# Side-chain swaps in a minibinder for the PrsA PpiC domain

The target is the PpiC domain of the foldase protein PrsA from Clostridium kluyveri.

Target sequence: PNKMHLAHILVKTEDEAKKVKKRLDDGEDFAKVAKEVSQDTASKDNGGDLGTVNYDNSGYDADFMAGALALKEGAISAPVKSSFGYHIIKCIK

Starting minibinder: QYFSLKERILAKAFLEILVRYNEGEKEDYETEMNLLKQIVKAMDYKDLKELIREFGKEKGYSDEIIKKVLEDLKEIRKIVEEEEQ

Predicted structure:
């Protein structure tokens, strides 16, 4: 049904998010970067992995979900702002 | 026409971002514009227009605000098309 497998990296500023995106575009491993810089302590040590997200009742910020839903499988988003800061989102599946 | 939950979520986010911008919240323009462009790329133009009208009415936004959002959509679509050339 309405499910995706997502990971994210959360940082405080747009500039930090842009640097993260550049590192990932340059080939750095998403999980490694998440562990190094993510502000989301719940996911950072597990590769930024959020698990399977059911987006019909997710509780996630609307802009975050829109950013995730606009991705093709395997893709990594540009910075996406939410009330928590800035996200770099990966659509695993 | 029936719209999927995905389409509804994308259109609602599009509408709300532009309402915030038209009400004067212009911070993080580049980041927000990138999200708007990605939504335009992910959705059919007619479907996005119809959902914006539907959600705008549901939320009680004025016809003026909804019209401005639709004008902004047209401009963003033009930018996306130019960038893809």
């Amino acid at each position: 049904p309405n499910k995706m497998h997502l990971a994210h990296i959360l940082v405080k500023t747009e500039d930090e998010a842009k640097k993260v995106k550049k590192r990932l575009d340059d080939g750095e491993d998403f999980a490694k970067v998440a562990k190094e810089v993510s502000q989301d302590t719940a996911s950072k040590d597990n590769g930024g992995d959020l698990g399977t997200v059911n987006y019909d009742n997710s509780g996630y910020d609307a802009d975050f979900m829109a950013g995730a839903l606009a991705l093709k499988e395997g893709a990594i988003s540009a910075p996406v702002k939410s009330s928590f800061g800035y996200h770099i989102i990966k659509c695993i599946k | 026409q029936y719209f999927s939950l995905k389409e509804r979520i994308l259109a609602k986010a599009f509408l709300e971002i532009l309402v915030r911008y038209n009400e004067g919240e212009k911070e993080d323009y580049e980041t927000e514009m990138n999200l708007l462009k990605q939504i335009v790329k992910a959705m059919d133009y007619k479907d996005l227009k119809e959902l914006i009208r539907e959600f705008g009415k549901e939320k009680g936004y004025s016809d003026e605000i909804i019209k401005k959002v639709l004008e902004d959509l047209k401009e963003i679509r033009k930018i996306v098309e130019e960038e893809e050339q």

Every structure and binding outcome here is a computational prediction, not a measurement.

## 1. What does methionine do at position 5?

The first variant is L5→M, in the binder's first helix, where leucine rests against the target's loop residues N2, Y55 and D56. It is expected to be a weaker binder. It has no reliable pose, so contacts cannot explain why. The starting sequence remains the working design, which each variant is built on and compared with, and which changes only if outranked.

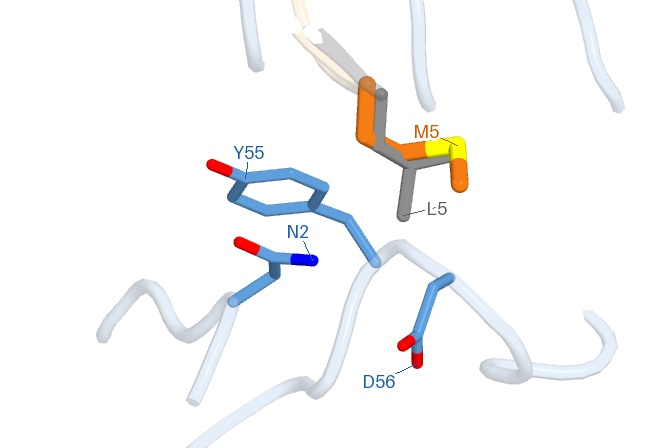
L5→M beside target N2, Y55 and D56, with the old side chain in gray, the new one in orange and target residues in blue. Each close-up shows one of several predicted models, with close polar atoms joined by dashes; the text goes by what most predictions agree on, which may be fewer bonds.

## 2. How does a bulkier hydrophobic face fare?

This variant is I9→L/L10→W/A13→Y/I39→L. In the first helix, I9 touches target Y55 and L69, L10 touches A66 and L69, and A13 grazes A62, D63 and A66. I39, in the second helix, just reaches A66.

The set ranks lower and finds no convincing placement. The new aromatic rings may crowd the target's helix, but no single swap can be blamed.

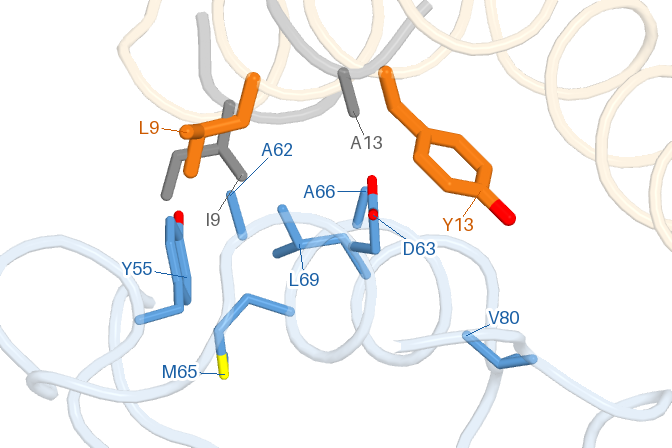
A13→Y and I9→L with target Y55, A62, D63, M65, A66, L69 and V80.

## 3. What about a proline and more polar side chains?

Next comes L5→K/K6→P/R20→Q/I39→T. L5 lies on target N2, Y55 and D56, while K6 leans on L69 and hydrogen-bonds to its backbone. R20 forms a salt bridge with target D63, and I39 skims A66.

Together the swaps are expected to reduce affinity, and the pose is uncertain. Proline tends to disrupt helices and glutamine cannot make a salt bridge, though their effects are not separated here.

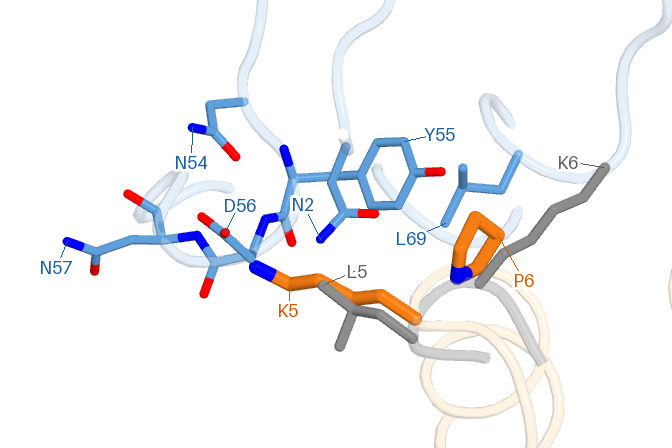
L5→K and K6→P, laid onto the earlier design's pose, with target N2, Y55, D56 and L69.

## 4. What happens when position 31 loses its hydroxyl?

T31→V changes a second-helix residue that hydrogen-bonds to target E14 and sits against P79, V80 and Y86. The variant is expected to be a much stronger binder and becomes the working design.

Valine touches all of those residues and K81 too. It has threonine's shape with a methyl in place of the hydroxyl, which probably suits this largely nonpolar patch. The gain comes despite losing that hydrogen bond and binder D28's links to target K81 and Y86.

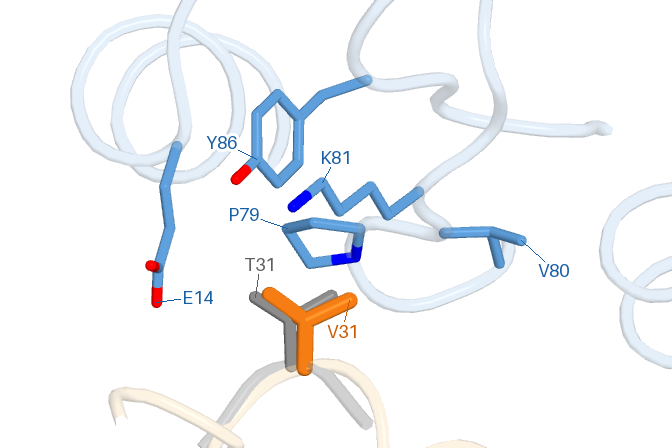
T31→V among target E14, P79, V80, K81 and Y86.

## 5. How does methionine at position 5 behave alongside V31?

L5→M returns on the new working design, where leucine still meets target N2, Y55 and D56. It ranks far lower, again without a trustworthy pose. Methionine is more flexible than leucine, but no contacts are available to show whether that matters.

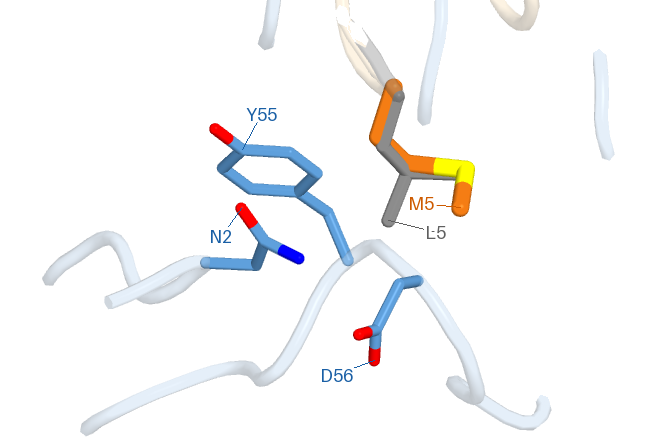
L5→M near target N2, Y55 and D56.

## 6. What does reversing the charge at position 30 do?

The swap is E30→R, in the second helix. The glutamate pairs with target K18 but also lies near the like-charged E14.

The reversal is expected to hurt. Arginine bridges to E14 and now sits near the positive K18. One attraction and one repulsion are traded for their opposites, and the original arrangement apparently fits better.

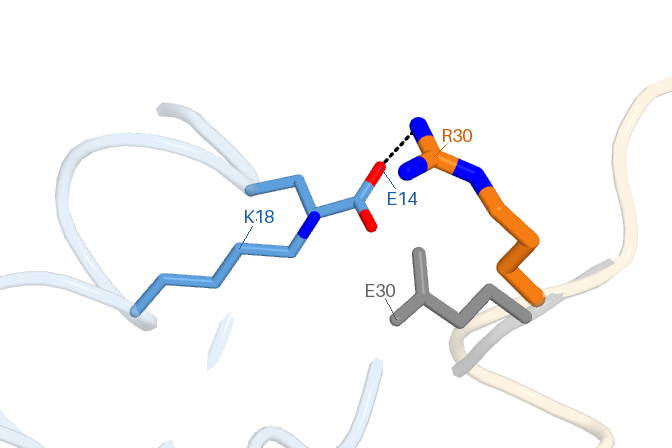
E30→R with target E14 and K18.

## 7. How does a longer side chain fare at position 13?

A13→M replaces a first-helix alanine that only brushes target A62 and A66. This is predicted to be very harmful, and the binder has no dependable placement. Alanine's light contact may reflect a tight space between helices, with little room for more atoms.

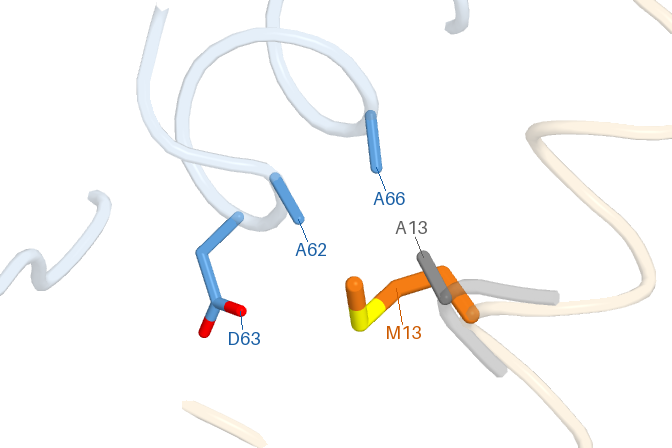
A13→M facing target A62, D63 and A66.

## 8. What does histidine do in the loop?

D28→H alters the loop between the binder's first two helices, where the aspartate is close to the target's negative E14. The variant is expected to be a weaker binder.

Histidine removes that repulsion, touches target K81 and hydrogen-bonds to Y86, while binder E32 ends up near the like-charged target D63. That new repulsion may contribute, but the contacts do not clearly explain the loss.

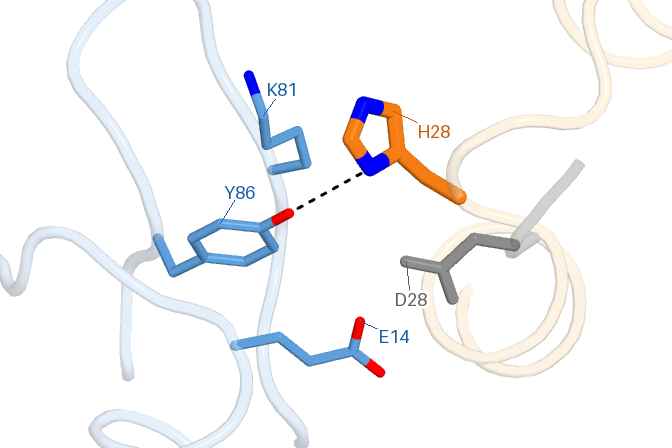
D28→H with target E14, K81 and Y86.

## 9. What if position 10 is shortened?

L10→V changes a leucine that lies across A66, L69 and A70 on the target's helix. Affinity is expected to drop sharply, and no reliable pose emerges. Valine probably cannot reach across this patch, and it is also less comfortable in a helix.

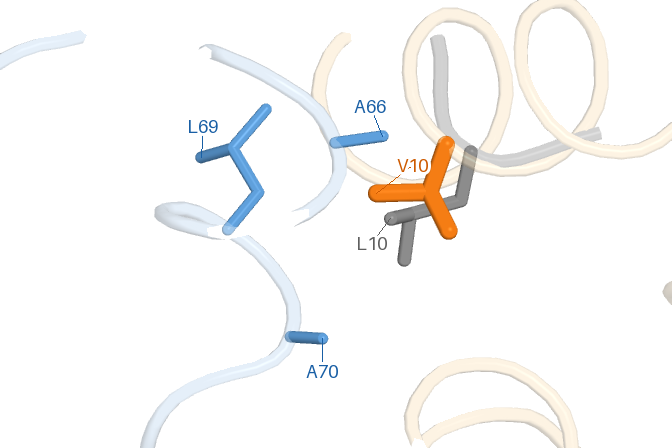
L10→V opposite target A66, L69 and A70.

## 10. And a branched side chain at position 13?

With A13→I, the alanine that grazes target A62 and A66 becomes isoleucine. The variant ranks much lower.

Isoleucine does press on both residues, and the binder adds contacts from K6 to target Y55 and from D28 to K81, including a salt bridge. However, binder I17 and R20 both lose target D63. The extra bulk seems to lever that stretch of helix away, consistent with the methionine result.

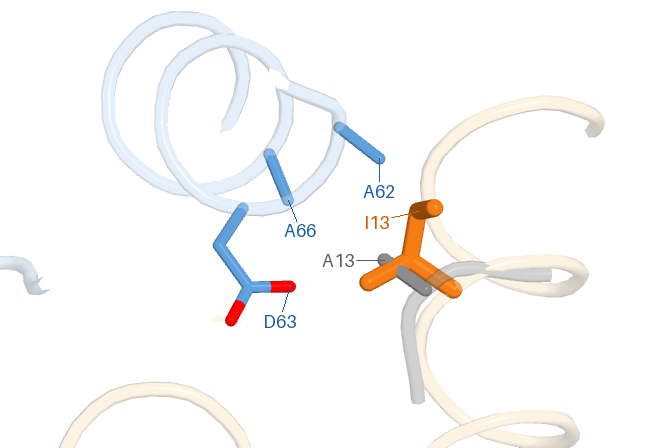
A13→I with target A62, D63 and A66.

## 11. What does a hydroxyl do at position 9?

I9→T replaces the first-helix isoleucine resting on target Y55 and L69. The swap is expected to hurt badly, and leaves the pose unresolved. Threonine is shorter and more polar, so it likely covers these hydrophobic side chains poorly.

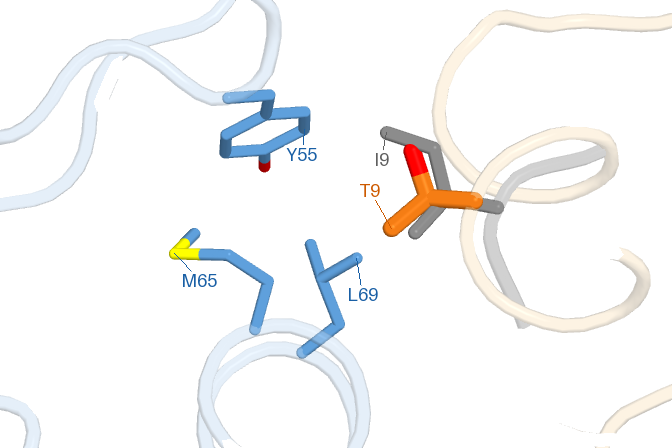
I9→T near target Y55, M65 and L69.

## 12. What comes of trimming position 38?

Q38→A shortens a second-helix glutamine that has only glancing contact with target A70. This is expected to enhance affinity greatly, and it joins V31 in the working design.

Alanine also just grazes A70, while binder D28 regains its salt bridge with target K81. Alanine may steady the helix or let the surfaces settle together, but the local contacts do not account for so large a gain.

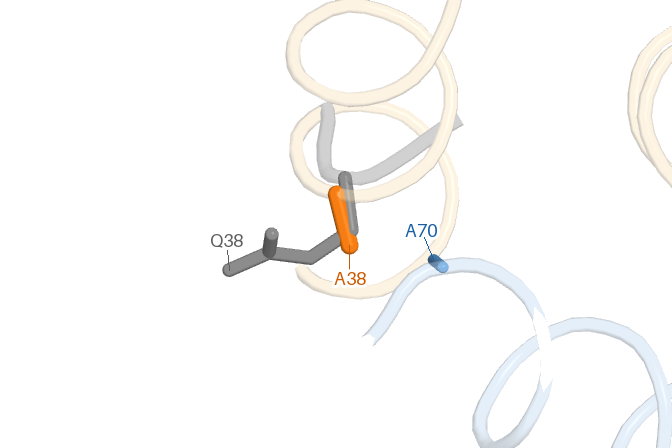
Q38→A beside target A70.

## 13. Does the length of the acid at position 32 matter?

E32→D keeps the charge of a second-helix residue lying near the target's equally negative D63. The variant is expected to be a far weaker binder.

Aspartate is no longer near D63 and only skims target K72, while binder L5 loses target N2. Easing a repulsion would not explain the loss, so aspartate's poorer helix-forming tendency is a possible cause.

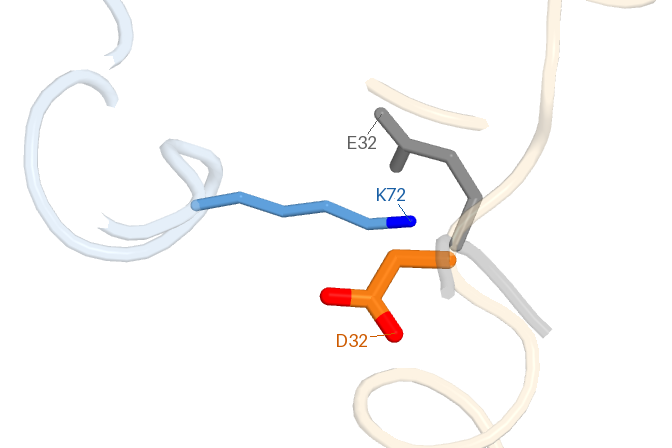
E32→D with target K72, the old binder laid onto the new pose.

## 14. What does extra bulk do at position 42?

A42→I enlarges a second-helix alanine that sits against target A70. It is predicted to be harmful. Isoleucine touches the same residue and gains no new partner, suggesting that a methyl group already fills the space.

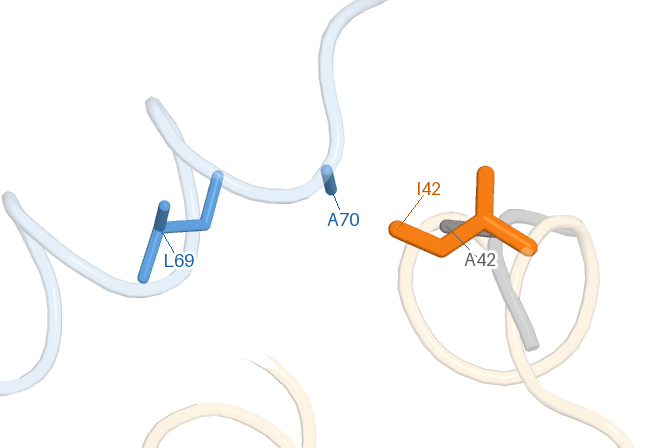
A42→I with target L69 and A70.

## 15. What about one carbon fewer at position 9?

I9→V keeps the side chain hydrophobic where isoleucine spans target Y55 and L69. It ranks far lower. Valine holds on to L69 but loses Y55. Taken with threonine, this suggests that the position needs length as well as a nonpolar surface.

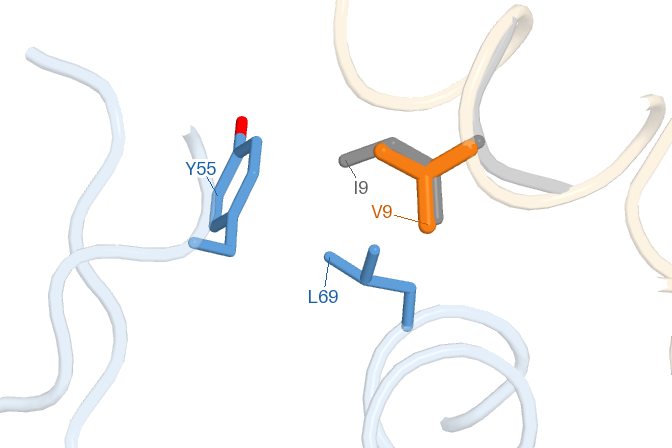
I9→V with target Y55 and L69.

## 16. How does a small polar residue fare at position 5?

L5→S removes the leucine lying against target N2, Y55 and D56. The swap is predicted to be harmless, ranking about level, and the working design keeps leucine.

Serine gives up the packing and hydrogen-bonds to D56. That bond may compensate, so a large hydrophobic residue does not seem essential here.

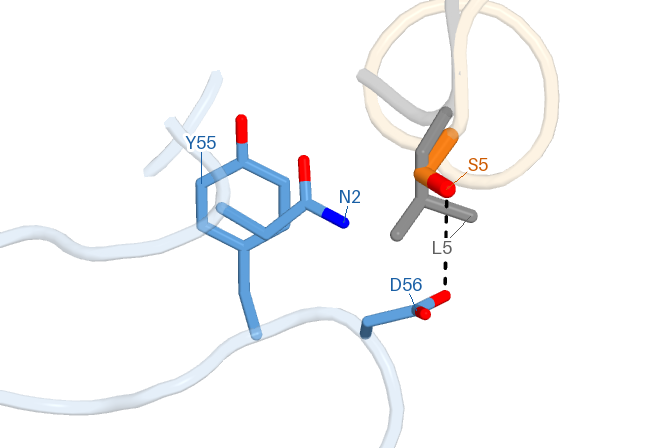
L5→S with target N2, Y55 and D56.

## 17. How do swaps on and off the interface combine?

The variant is L5→M/K6→R/Y21→I/D63→E. L5 touches target N2, Y55 and D56, and K6 rests on L69 and hydrogen-bonds to its backbone. Binder Y21 and the binder's own D63, in its fourth helix, have no lasting target contact.

The combination is expected to help, and all four swaps enter the working design.

M5 touches Y55 and D56, while R6 keeps lysine's interactions and adds Y55. I21 and E63 stay off the target, and binder D28 loses its bridge to K81. Arginine's extra reach is a plausible contributor, but no swap is isolated. Since L5→M alone ranks lower both times, its effect may depend on its companions.

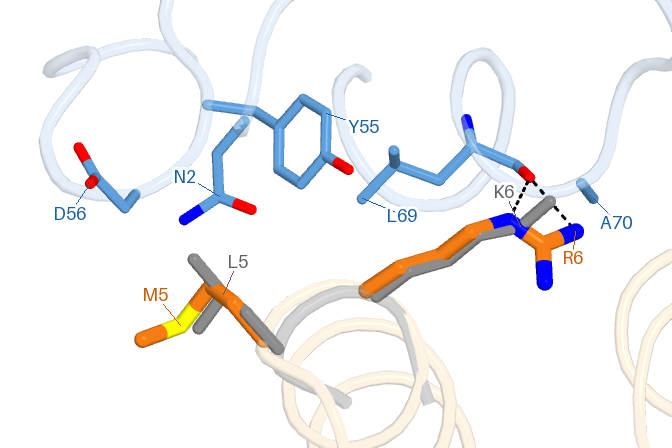
L5→M and K6→R with target N2, Y55, D56, L69 and A70.

## 18. What does a charge do at position 10?

L10→K puts lysine where leucine covers target A66, L69 and A70. The swap is expected to reduce affinity.

Lysine keeps L69 and A70 but misses A66. Binder I9 picks up target M65, yet L35 also loses A66 and R6 loses its hydrogen bond to L69. Lysine's carbon chain seems only a partial substitute for leucine on this nonpolar patch.

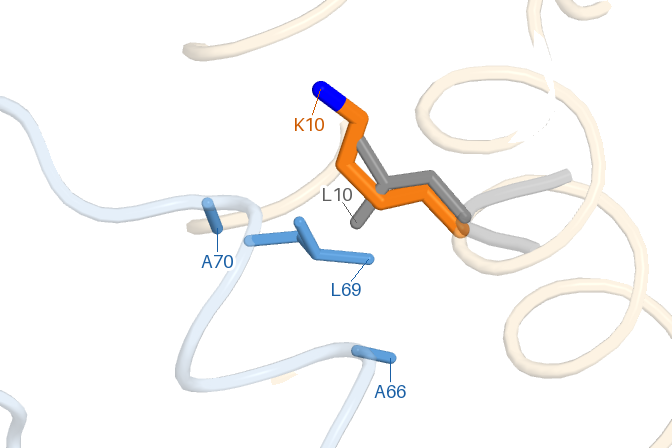
L10→K with target A66, L69 and A70.

## 19. What if position 35 is shortened?

L35→V changes a second-helix leucine set against target D63 and A66. The variant ranks much lower.

Valine loses both and touches target V80, while binder N34 meets A78. The shorter side chain apparently shifts contact toward the target's loop, a poor exchange for its helix.

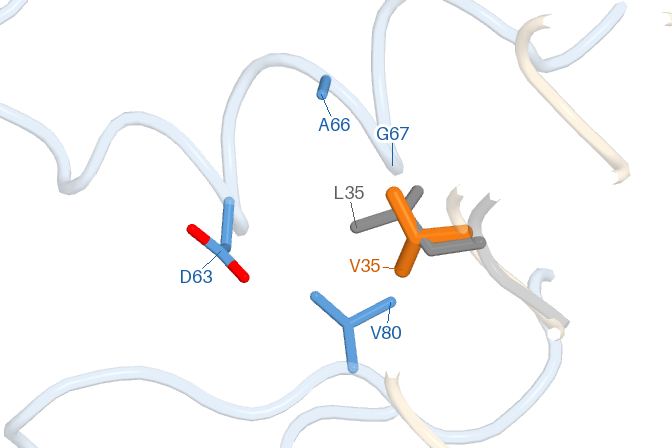
L35→V with target D63, A66, G67 and V80.

## What this target wants from a binder

The best design overall comes from variant 17 and carries L5→M/K6→R/Y21→I/T31→V/Q38→A/D63→E. It has a confidently modelled interface and is expected to be a much stronger binder than the start.

Final minibinder: QYFSMRERILAKAFLEILVRINEGEKEDYEVEMNLLKAIVKAMDYKDLKELIREFGKEKGYSEEIIKKVLEDLKEIRKIVEEEEQ

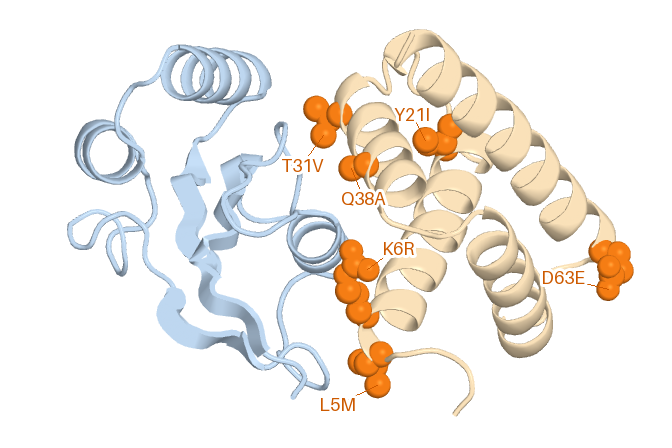
The final complex, with the target in pale blue, the binder in pale orange and side chains that differ from the start as orange spheres.

The predictions favor medium-sized hydrophobic side chains with enough reach: binder I9 across target Y55 and L69, L10 over A66, L69 and A70, and L35 against D63 and A66. Against the target's P79, V80 and Y86, they favor valine over threonine at position 31. Where the binder passes close to the target's helix, they favor alanine, at positions 13, 38 and 42.

Around this core, the best model has binder R6 hydrogen-bonded to the backbone of target L69, R20 paired with D63 and E30 paired with K18, though the two arginines are never tested alone. Position 5 depends on context, accepting serine but faring well with methionine only alongside other swaps.

The predictions argue against adding bulk at 13 or 42, shortening 9, 10, 32 or 35, putting lysine at 10 or histidine at 28, and reversing the charge at 30. New contacts alone are a poor guide, since several variants gain them and still rank lower.